The target is a tRNA synthetase RNA-binding protein from Thermosipho.

Target sequence: MRLDKFLKETRIIKRRTIAQQLAKNGKIIRNNIALKPASEIRSGDELELFLRSRFLKIRVLSEKEYEVIEEKKIWGG

Starting nanobody, numbered sequentially along the chain: QLQLVESGGGLVQAGGSMRLSCAASRNISNIIYGWHRQAPGKQRELVAKIFLGGTDYADSVKGRFTISRDNTKNTVYLQMNSLKVEDTAVYYCAAFDYYHFRDYWGQGTQVTVSS

Computed backbone of the complex, before any changes:
Amino acid sequence: MRLDKFLKETRIIKRRTIAQQLAKNGKIIRNNIALKPASEIRSGDELELFLRSRFLKIRVLSEKEYEVIEEKKIWGG
Amino acid sequence: QLQLVESGGGLVQAGGSMRLSCAASRNISNIIYGWHRQAPGKQRELVAKIFLGGTDYADSVKGRFTISRDNTKNTVYLQMNSLKVEDTAVYYCAAFDYYHFRDYWGQGTQVTVSS
């Protein structure tokens, strides 16, 4: 499935414009490679999301489901 | 353990330029580097960050400041152009190791912009 569709369906990032900008701007990484909105992702993929003040690592379970592996405020933010 | 040492701060006229450096004591592959600043009487704020997937900037510095990284020297830079009096602050280098989930902070370097 496309990364942008996964972000939209899961609402992992509540503000849709922020989610779109993260994907467009290379802020979502799989295996040390920055993904694009059109990148194909699959069940079992581990994604690292680099938010402004927060780091989030997830495992993809399905088109609509994920589990949080780690979430951390960085630099006390 | 990671140590961060800032340098390059000082006094500069408004409209001038300055480059800050942050030397890291070792290379860590799963890392985010950032610059924060704290002006007198204000809370510390993120200025810029850099990692594998790109850069982010505070709105107040976009187009004027550039963060960059030289992996061969384990050094992170903040190029500051078109400086304003409002940029006067102590600037801190910071790192986040996202494999071990640890924060690191430098001691800070003073930047003073005179009118």
């Amino acid at each position: 499935m496309r990364l942008d569709k996964f972000l939209k369906e899961t609402r992992i990032i509540k503000r849709r414009t922020i989610a779109q900008q993260l994907a467009k701007n290379g802020k979502i990484i799989r295996n040390n490679i920055a993904l694009k909105p059109a990148s194909e992702i699959r069940s079992g993929d581990e994604l690292e999301l680099f938010l402004r003040s927060r780091f989030l690592k997830i495992r993809v379970l399905s088109e609509k489901e994920y589990e949080v592996i780690e979430e951390k405020k960085i630099w006390g933010g | 353990q990671l140590q961060l040492v800032e340098s390059g701060g000082g006094l500069v006229q408004a409209g001038g330029s300055m480059r800050l450096s942050c030397a890291a004591s070792r290379n860590i592959s799963n890392i985010i580097y950032g610059w924060h600043r704290q002006a007198p009487g204000k809370q510390r704020e993120l200025v810029a960050k850099i990692f594998l997937g790109g850069t982010d900037y505070a709105d107040s510095v976009k187009g004027r400041f550039t963060i960059s990284r030289d992996n061969t020297k384990n050094t992170v830079y903040l190029q500051m152009n078109s400086l304003k009096v409002e940029d006067t602050a102590v600037y801190y280098c910071a790192a986040f190791d996202y494999y071990h989930f640890r924060d690191y902070w430098g001691q800070g370097t003073q930047v003073t912009v005179s009118s």

All structures and binding effects described here are computed predictions, with no measurements behind them.

What happens with Tyr98Phe, which removes the hydroxyl from a nanobody CDR3 residue lying against the target's Glu48, Phe50 and Phe55? Predicted affinity decreases sharply, and the starting design remains the current lead. The variant has no reliable pose. The hydroxyl appears to matter, although the starting contacts don't show why.

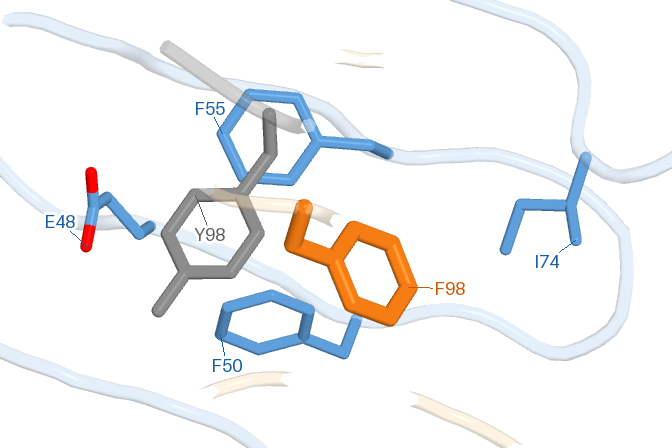
Tyr98Phe beside target Glu48, Phe50, Phe55 and Ile74, with the old side chain gray, the new one orange and target residues blue. In every panel, a dashed line is a polar contact in that particular model; a bond that most other predictions lack is treated as absent in the text.

What about Phe51Leu together with Phe101Val? In CDR2, Phe51 rests on target Lys27, Ile29 and Phe50, while CDR3's Phe101 meets target Phe55 and Glu70. The design is predicted to bind far better and becomes the current lead, carrying both mutations forward.

Leu51 keeps only the Phe50 contact, while Val101 keeps both partners and adds target Lys72. Elsewhere, binder Phe96 reaches target Phe50, Tyr98 hydrogen-bonds to target Asn32, and Asp103 forms a salt bridge with target Lys72. Binder Lys49 loses some contacts, and Thr55 loses its backbone hydrogen bond to target Lys27. Smaller side chains may let CDR3 settle more snugly, but neither mutation can be credited alone.

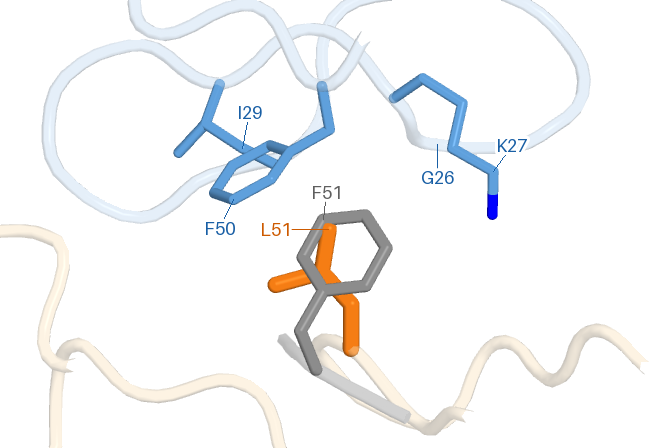
Phe51Leu with target Gly26, Lys27, Ile29 and Phe50.

How does Tyr98Arg fare, now that the tyrosine bonds to target Asn32 as well as touching Glu48, Phe50 and Phe55? It brings a predicted loss. Arginine keeps the Asn32 bond and the Phe50 contact and forms a salt bridge with Glu48, while binder Asp103 gains target Ile74. The Phe55 contact disappears, however, suggesting that a charge pair cannot make up for the ring's packing.

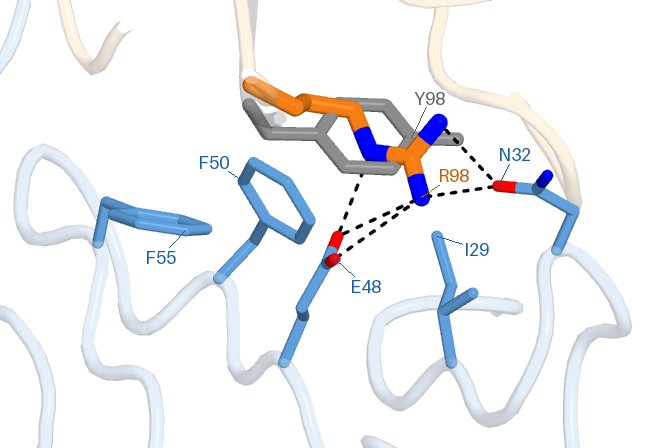
Tyr98Arg among target Ile29, Asn32, Glu48, Phe50 and Phe55.

What if Ala94Tyr is paired with Tyr98Ile? In CDR3, Ala94 touches target Trp75, and Tyr98 spans the target patch from Asn32 to Phe55. The modelled interface deteriorates badly, leaving no dependable pose. Crowding of Trp75 or loss of the ring and hydroxyl at 98 could each be responsible.

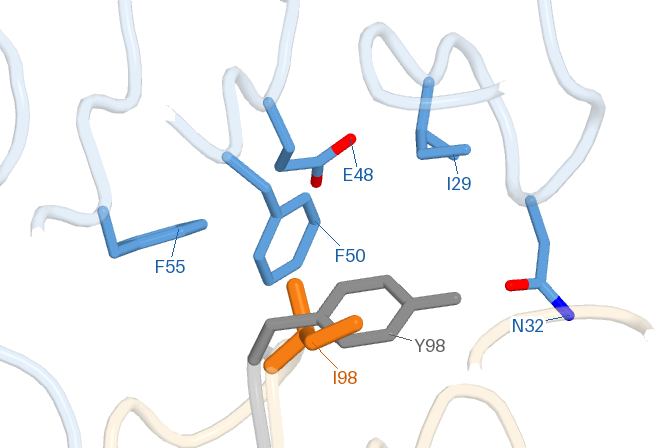
Tyr98Ile, laid onto the earlier pose, near target Asn32, Glu48, Phe50 and Phe55.

What does Asp56Asn do in CDR2, where the aspartate forms a salt bridge with target Lys27? Predicted affinity decreases steeply, and the nanobody can no longer be placed with confidence. Asparagine has nearly the same shape but no charge, so the attraction to lysine is probably what counts.

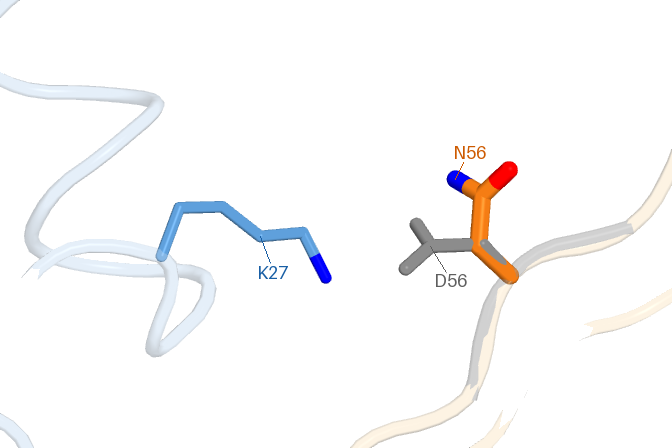
Asp56Asn, overlaid on the earlier pose, beside target Lys27.

Does Tyr33Val matter, given that this CDR1 tyrosine only grazes target Trp75? The design is predicted to bind far worse. Valine grazes Trp75 too, so the contacts don't explain the result.

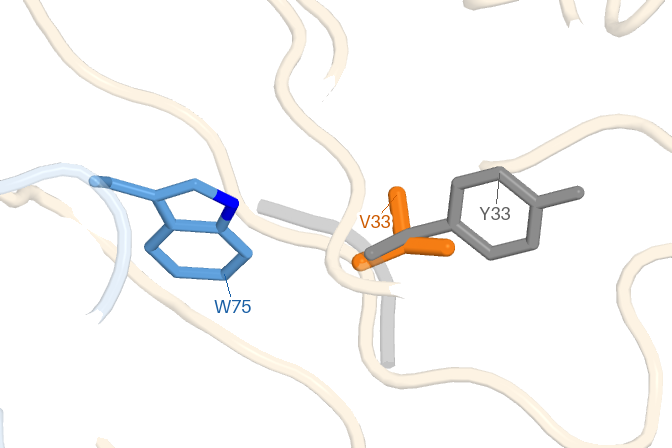
Tyr33Val near target Trp75.

How does Phe96Arg play out in CDR3, where the ring nestles among target Phe50, Phe55, Lys72, Ile74 and Trp75? The predicted loss is large, and no convincing pose emerges. This mostly hydrophobic patch is likely a poor home for a positive charge, especially beside a lysine.

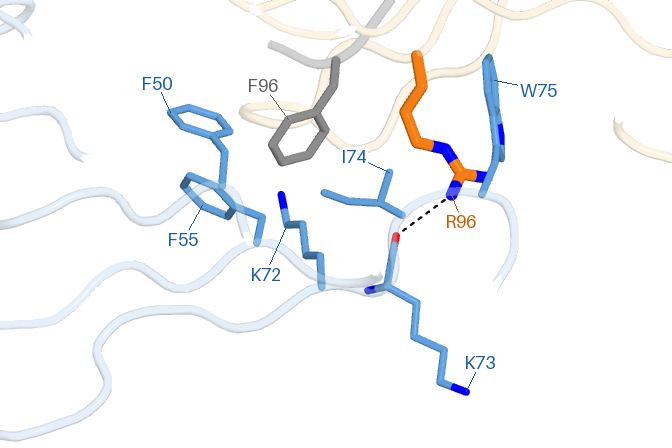
Phe96Arg with target Phe50, Phe55, Lys72, Lys73, Ile74 and Trp75.

What comes of combining Asp56Asn with Tyr104Val? Asp56 pairs with target Lys27, and CDR3's Tyr104 just brushes target Trp75. Predicted affinity decreases greatly, with the pose left uncertain. Asp56Asn does this alone, so little can be concluded about the valine.

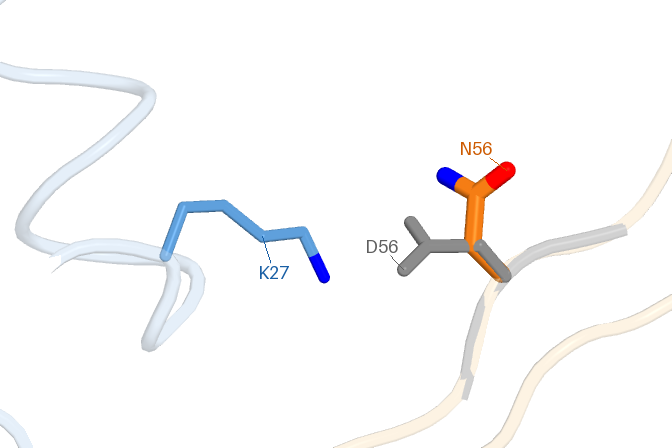
Asp56Asn from the double mutant, laid onto the earlier pose, with target Lys27.

And Asp56Gln with Phe96Trp, changing both the partner of target Lys27 and the ring amid target Phe50, Phe55 and Trp75? This design is predicted to bind much worse and has no reliable pose. Glutamine cannot form the salt bridge, and tryptophan may be too bulky, but the two effects cannot be separated.

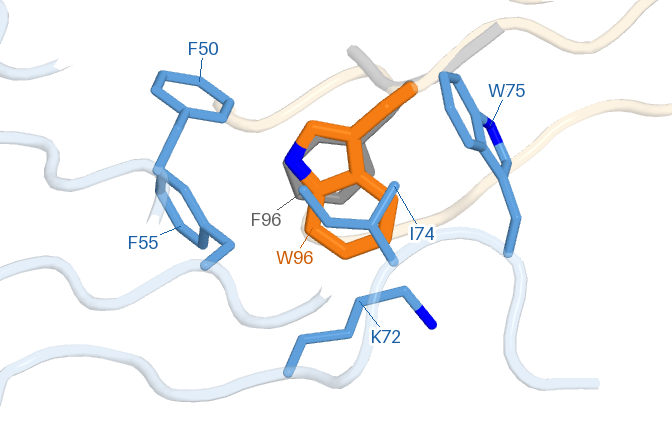
Phe96Trp, overlaid on the earlier pose, among target Phe50, Phe55, Lys72, Ile74 and Trp75.

What does Tyr104Met change, at a position in only glancing contact with target Trp75? Predicted affinity is about the same, and the current lead keeps its tyrosine. Methionine is just as peripheral, which suggests that the interface does not need a ring here.

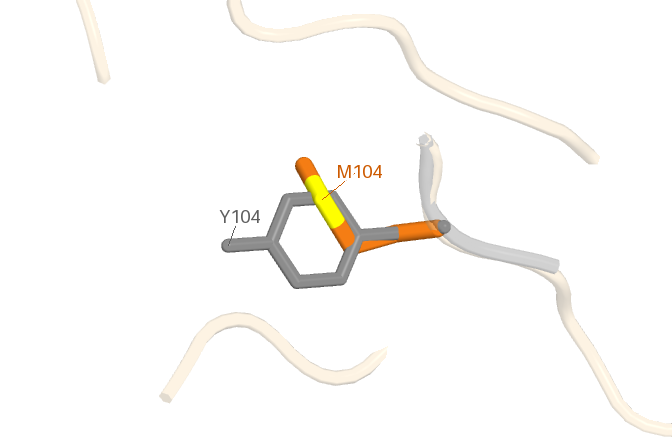
Tyr104Met, with no target residue close enough to draw.

What happens when Gly34Leu adds a side chain to a CDR1 position that skims target Trp75? The modelled interface deteriorates severely, and the placement becomes unreliable. Glycine may be leaving room for the tryptophan that leucine would fill.

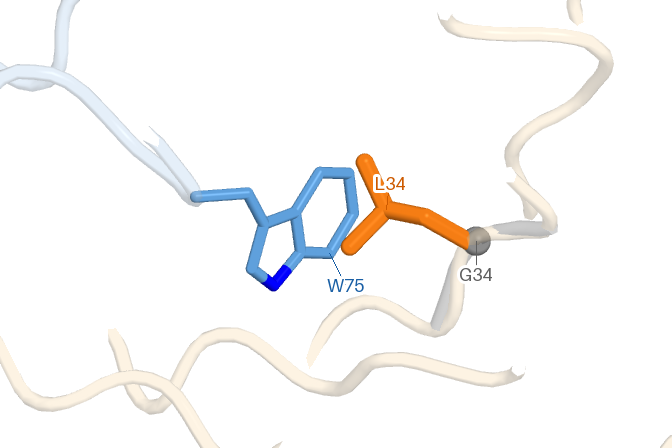
Gly34Leu, laid onto the earlier pose, next to target Trp75.

How about Ala95Phe, in a CDR3 residue whose backbone hydrogen-bonds to target Trp75? A large predicted loss follows, with no trustworthy pose. Although the bond uses the main chain, a bulky ring could push that backbone out of position.

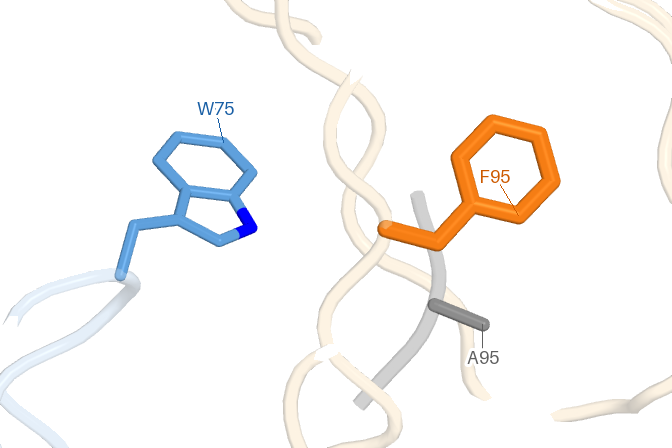
Ala95Phe beside target Trp75.

What do Ile32Met and Asp56Tyr do together? CDR1's Ile32 lies against target Phe50 and Trp75, and Asp56 holds target Lys27. The design is predicted to bind far worse, and its pose is unresolved. That fits the other designs lacking the charge at 56, leaving methionine's own effect unknown.

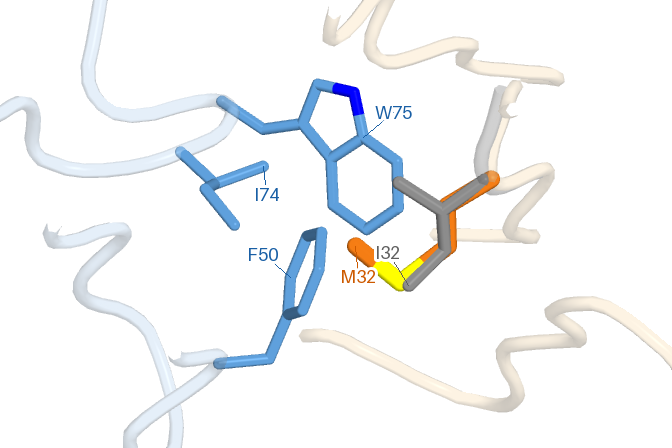
Ile32Met, overlaid on the earlier pose, with target Phe50, Ile74 and Trp75.

What is the effect of lengthening an acid with Asp103Glu? This CDR3 aspartate forms a salt bridge with target Lys72, hydrogen-bonds to the backbone of target Trp75 and rests against that residue. Predicted affinity decreases sharply, and no dependable pose is found. Since the charge is retained, the shorter reach of aspartate probably matters.

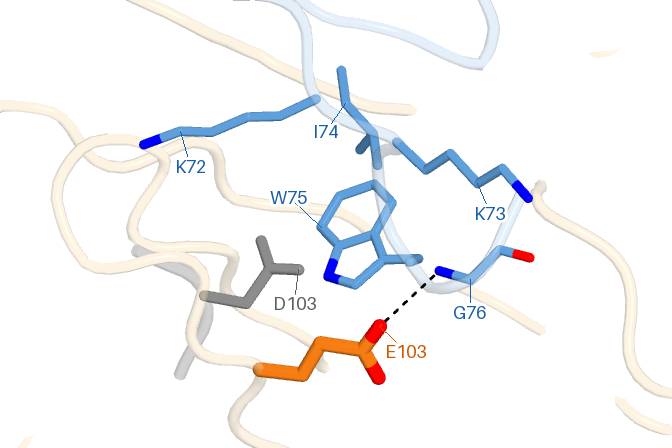
Asp103Glu alongside target Lys72, Lys73, Ile74, Trp75 and Gly76.

What if Asp103Ile instead makes this partner of target Lys72 and Trp75 hydrophobic? The predicted loss is again large, with an uncertain pose. Isoleucine's side chain can make neither polar link, so the position seems to need both the chemistry and the length of aspartate.

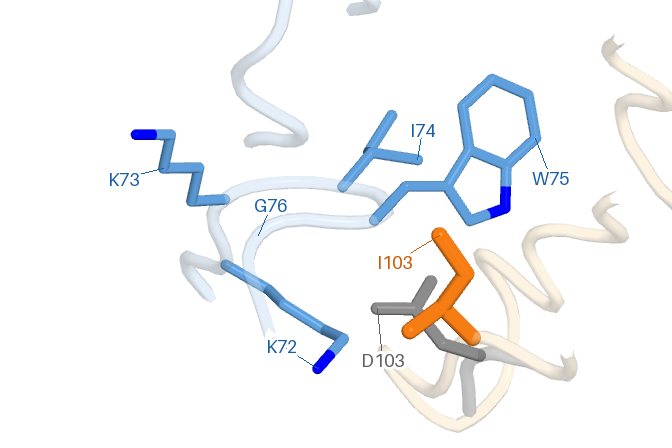
Asp103Ile, laid onto the earlier pose, along target Lys72 through Gly76.

What does Gly54Ser do at a CDR2 position with no consistent target contact? Predicted affinity increases, and the mutation joins Phe51Leu and Phe101Val in the current lead. Serine hydrogen-bonds to the backbone of target Asn25 and to target Lys27. Its small hydroxyl likely adds an anchor without much crowding.

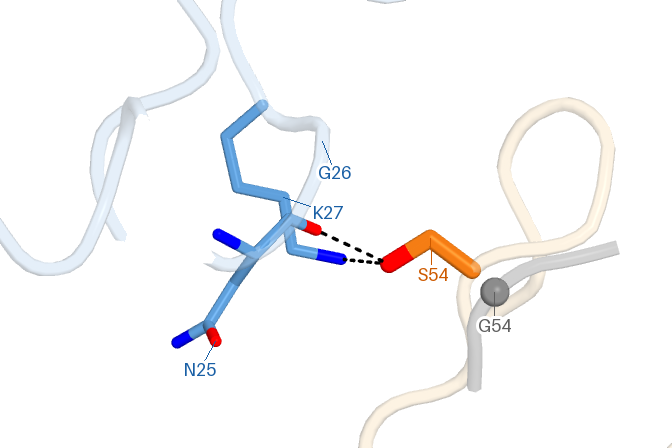
Gly54Ser with target Asn25, Gly26 and Lys27.

How does this lead respond to Tyr98Gln, replacing the residue that bonds to target Asn32 and touches Glu48, Phe50 and Phe55? It is predicted to bind far worse. Glutamine keeps only Phe50 and Phe55. Binder Asn30 and Tyr99 pick up target Asn32, but binder Ser29 and Leu52 lose it, and Leu52 also leaves target Ile33. Taken together, the variants at 98 suggest that the site favors a ring and a polar tip in one side chain.

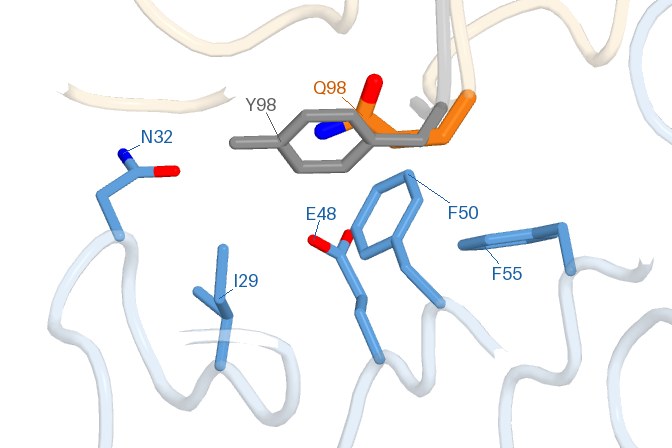
Tyr98Gln among target Ile29, Asn32, Glu48, Phe50 and Phe55.

With Ser54 in place, what does Tyr33Val do at the fringe of target Trp75? Predicted affinity decreases, and the tyrosine stays. Valine's contact is equally marginal, but binder Ser29 and Leu52 both lose target Asn32. Tyr33 may support the binding loops indirectly, which would fit the loss in both backgrounds.

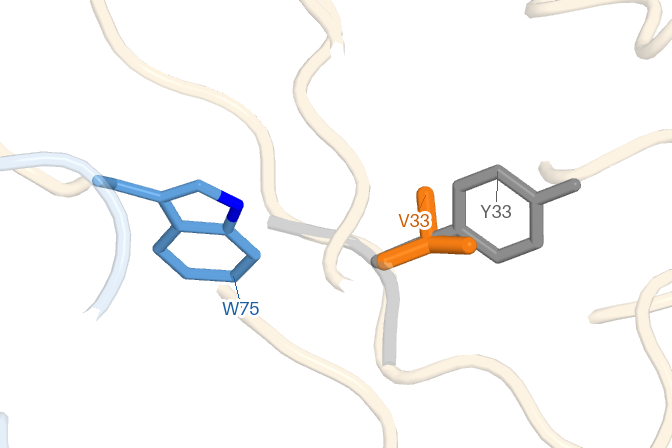
Tyr33Val shown with target Trp75.

The best design overall carries Phe51Leu, Gly54Ser and Phe101Val. It is predicted to bind far better than the start, with a confidently modelled interface.

Final sequence: QLQLVESGGGLVQAGGSMRLSCAASRNISNIIYGWHRQAPGKQRELVAKILLGSTDYADSVKGRFTISRDNTKNTVYLQMNSLKVEDTAVYYCAAFDYYHVRDYWGQGTQVTVSS

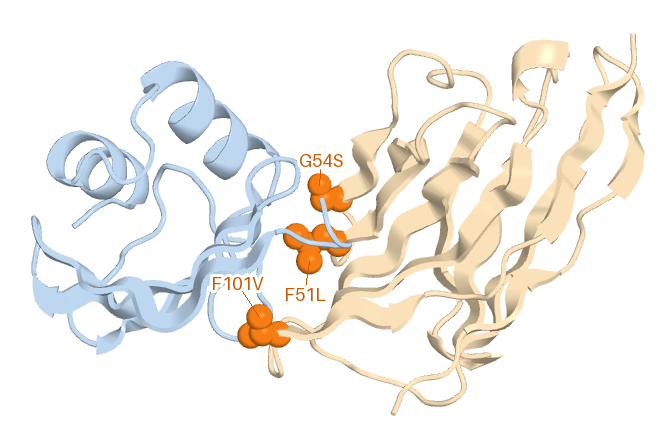
The final complex, with the target pale blue, the binder pale orange and side chains that differ from the start as orange spheres.

The predictions favor a binder that encloses target Trp75 and covers the neighboring Phe50 and Phe55. Binder Ile32, His36, Leu46, Lys49, Ala94, Phe96 and Trp105 surround the tryptophan, and the backbone of Ala95 bonds to it. Phenylalanine at 96 and tyrosine at 98 cover the two target rings, with the tyrosine also bonding to target Asn32.

Around this core, the predictions favor aspartates at 56 and 103, paired with target Lys27 and Lys72, and a small hydrogen-bonding serine at 54. Leu51 and Val101 are preferred as a pair over phenylalanines, and in the final model Leu51 touches target Lys27 and Ile29 as well as Phe50. Position 104 tolerates methionine. The changes to avoid are bulk at 34 or 95, a positive charge at 96, loss of the charge at 56, a longer or nonpolar side chain at 103, and replacement of Tyr98 or of Tyr33, despite how little the latter touches the target.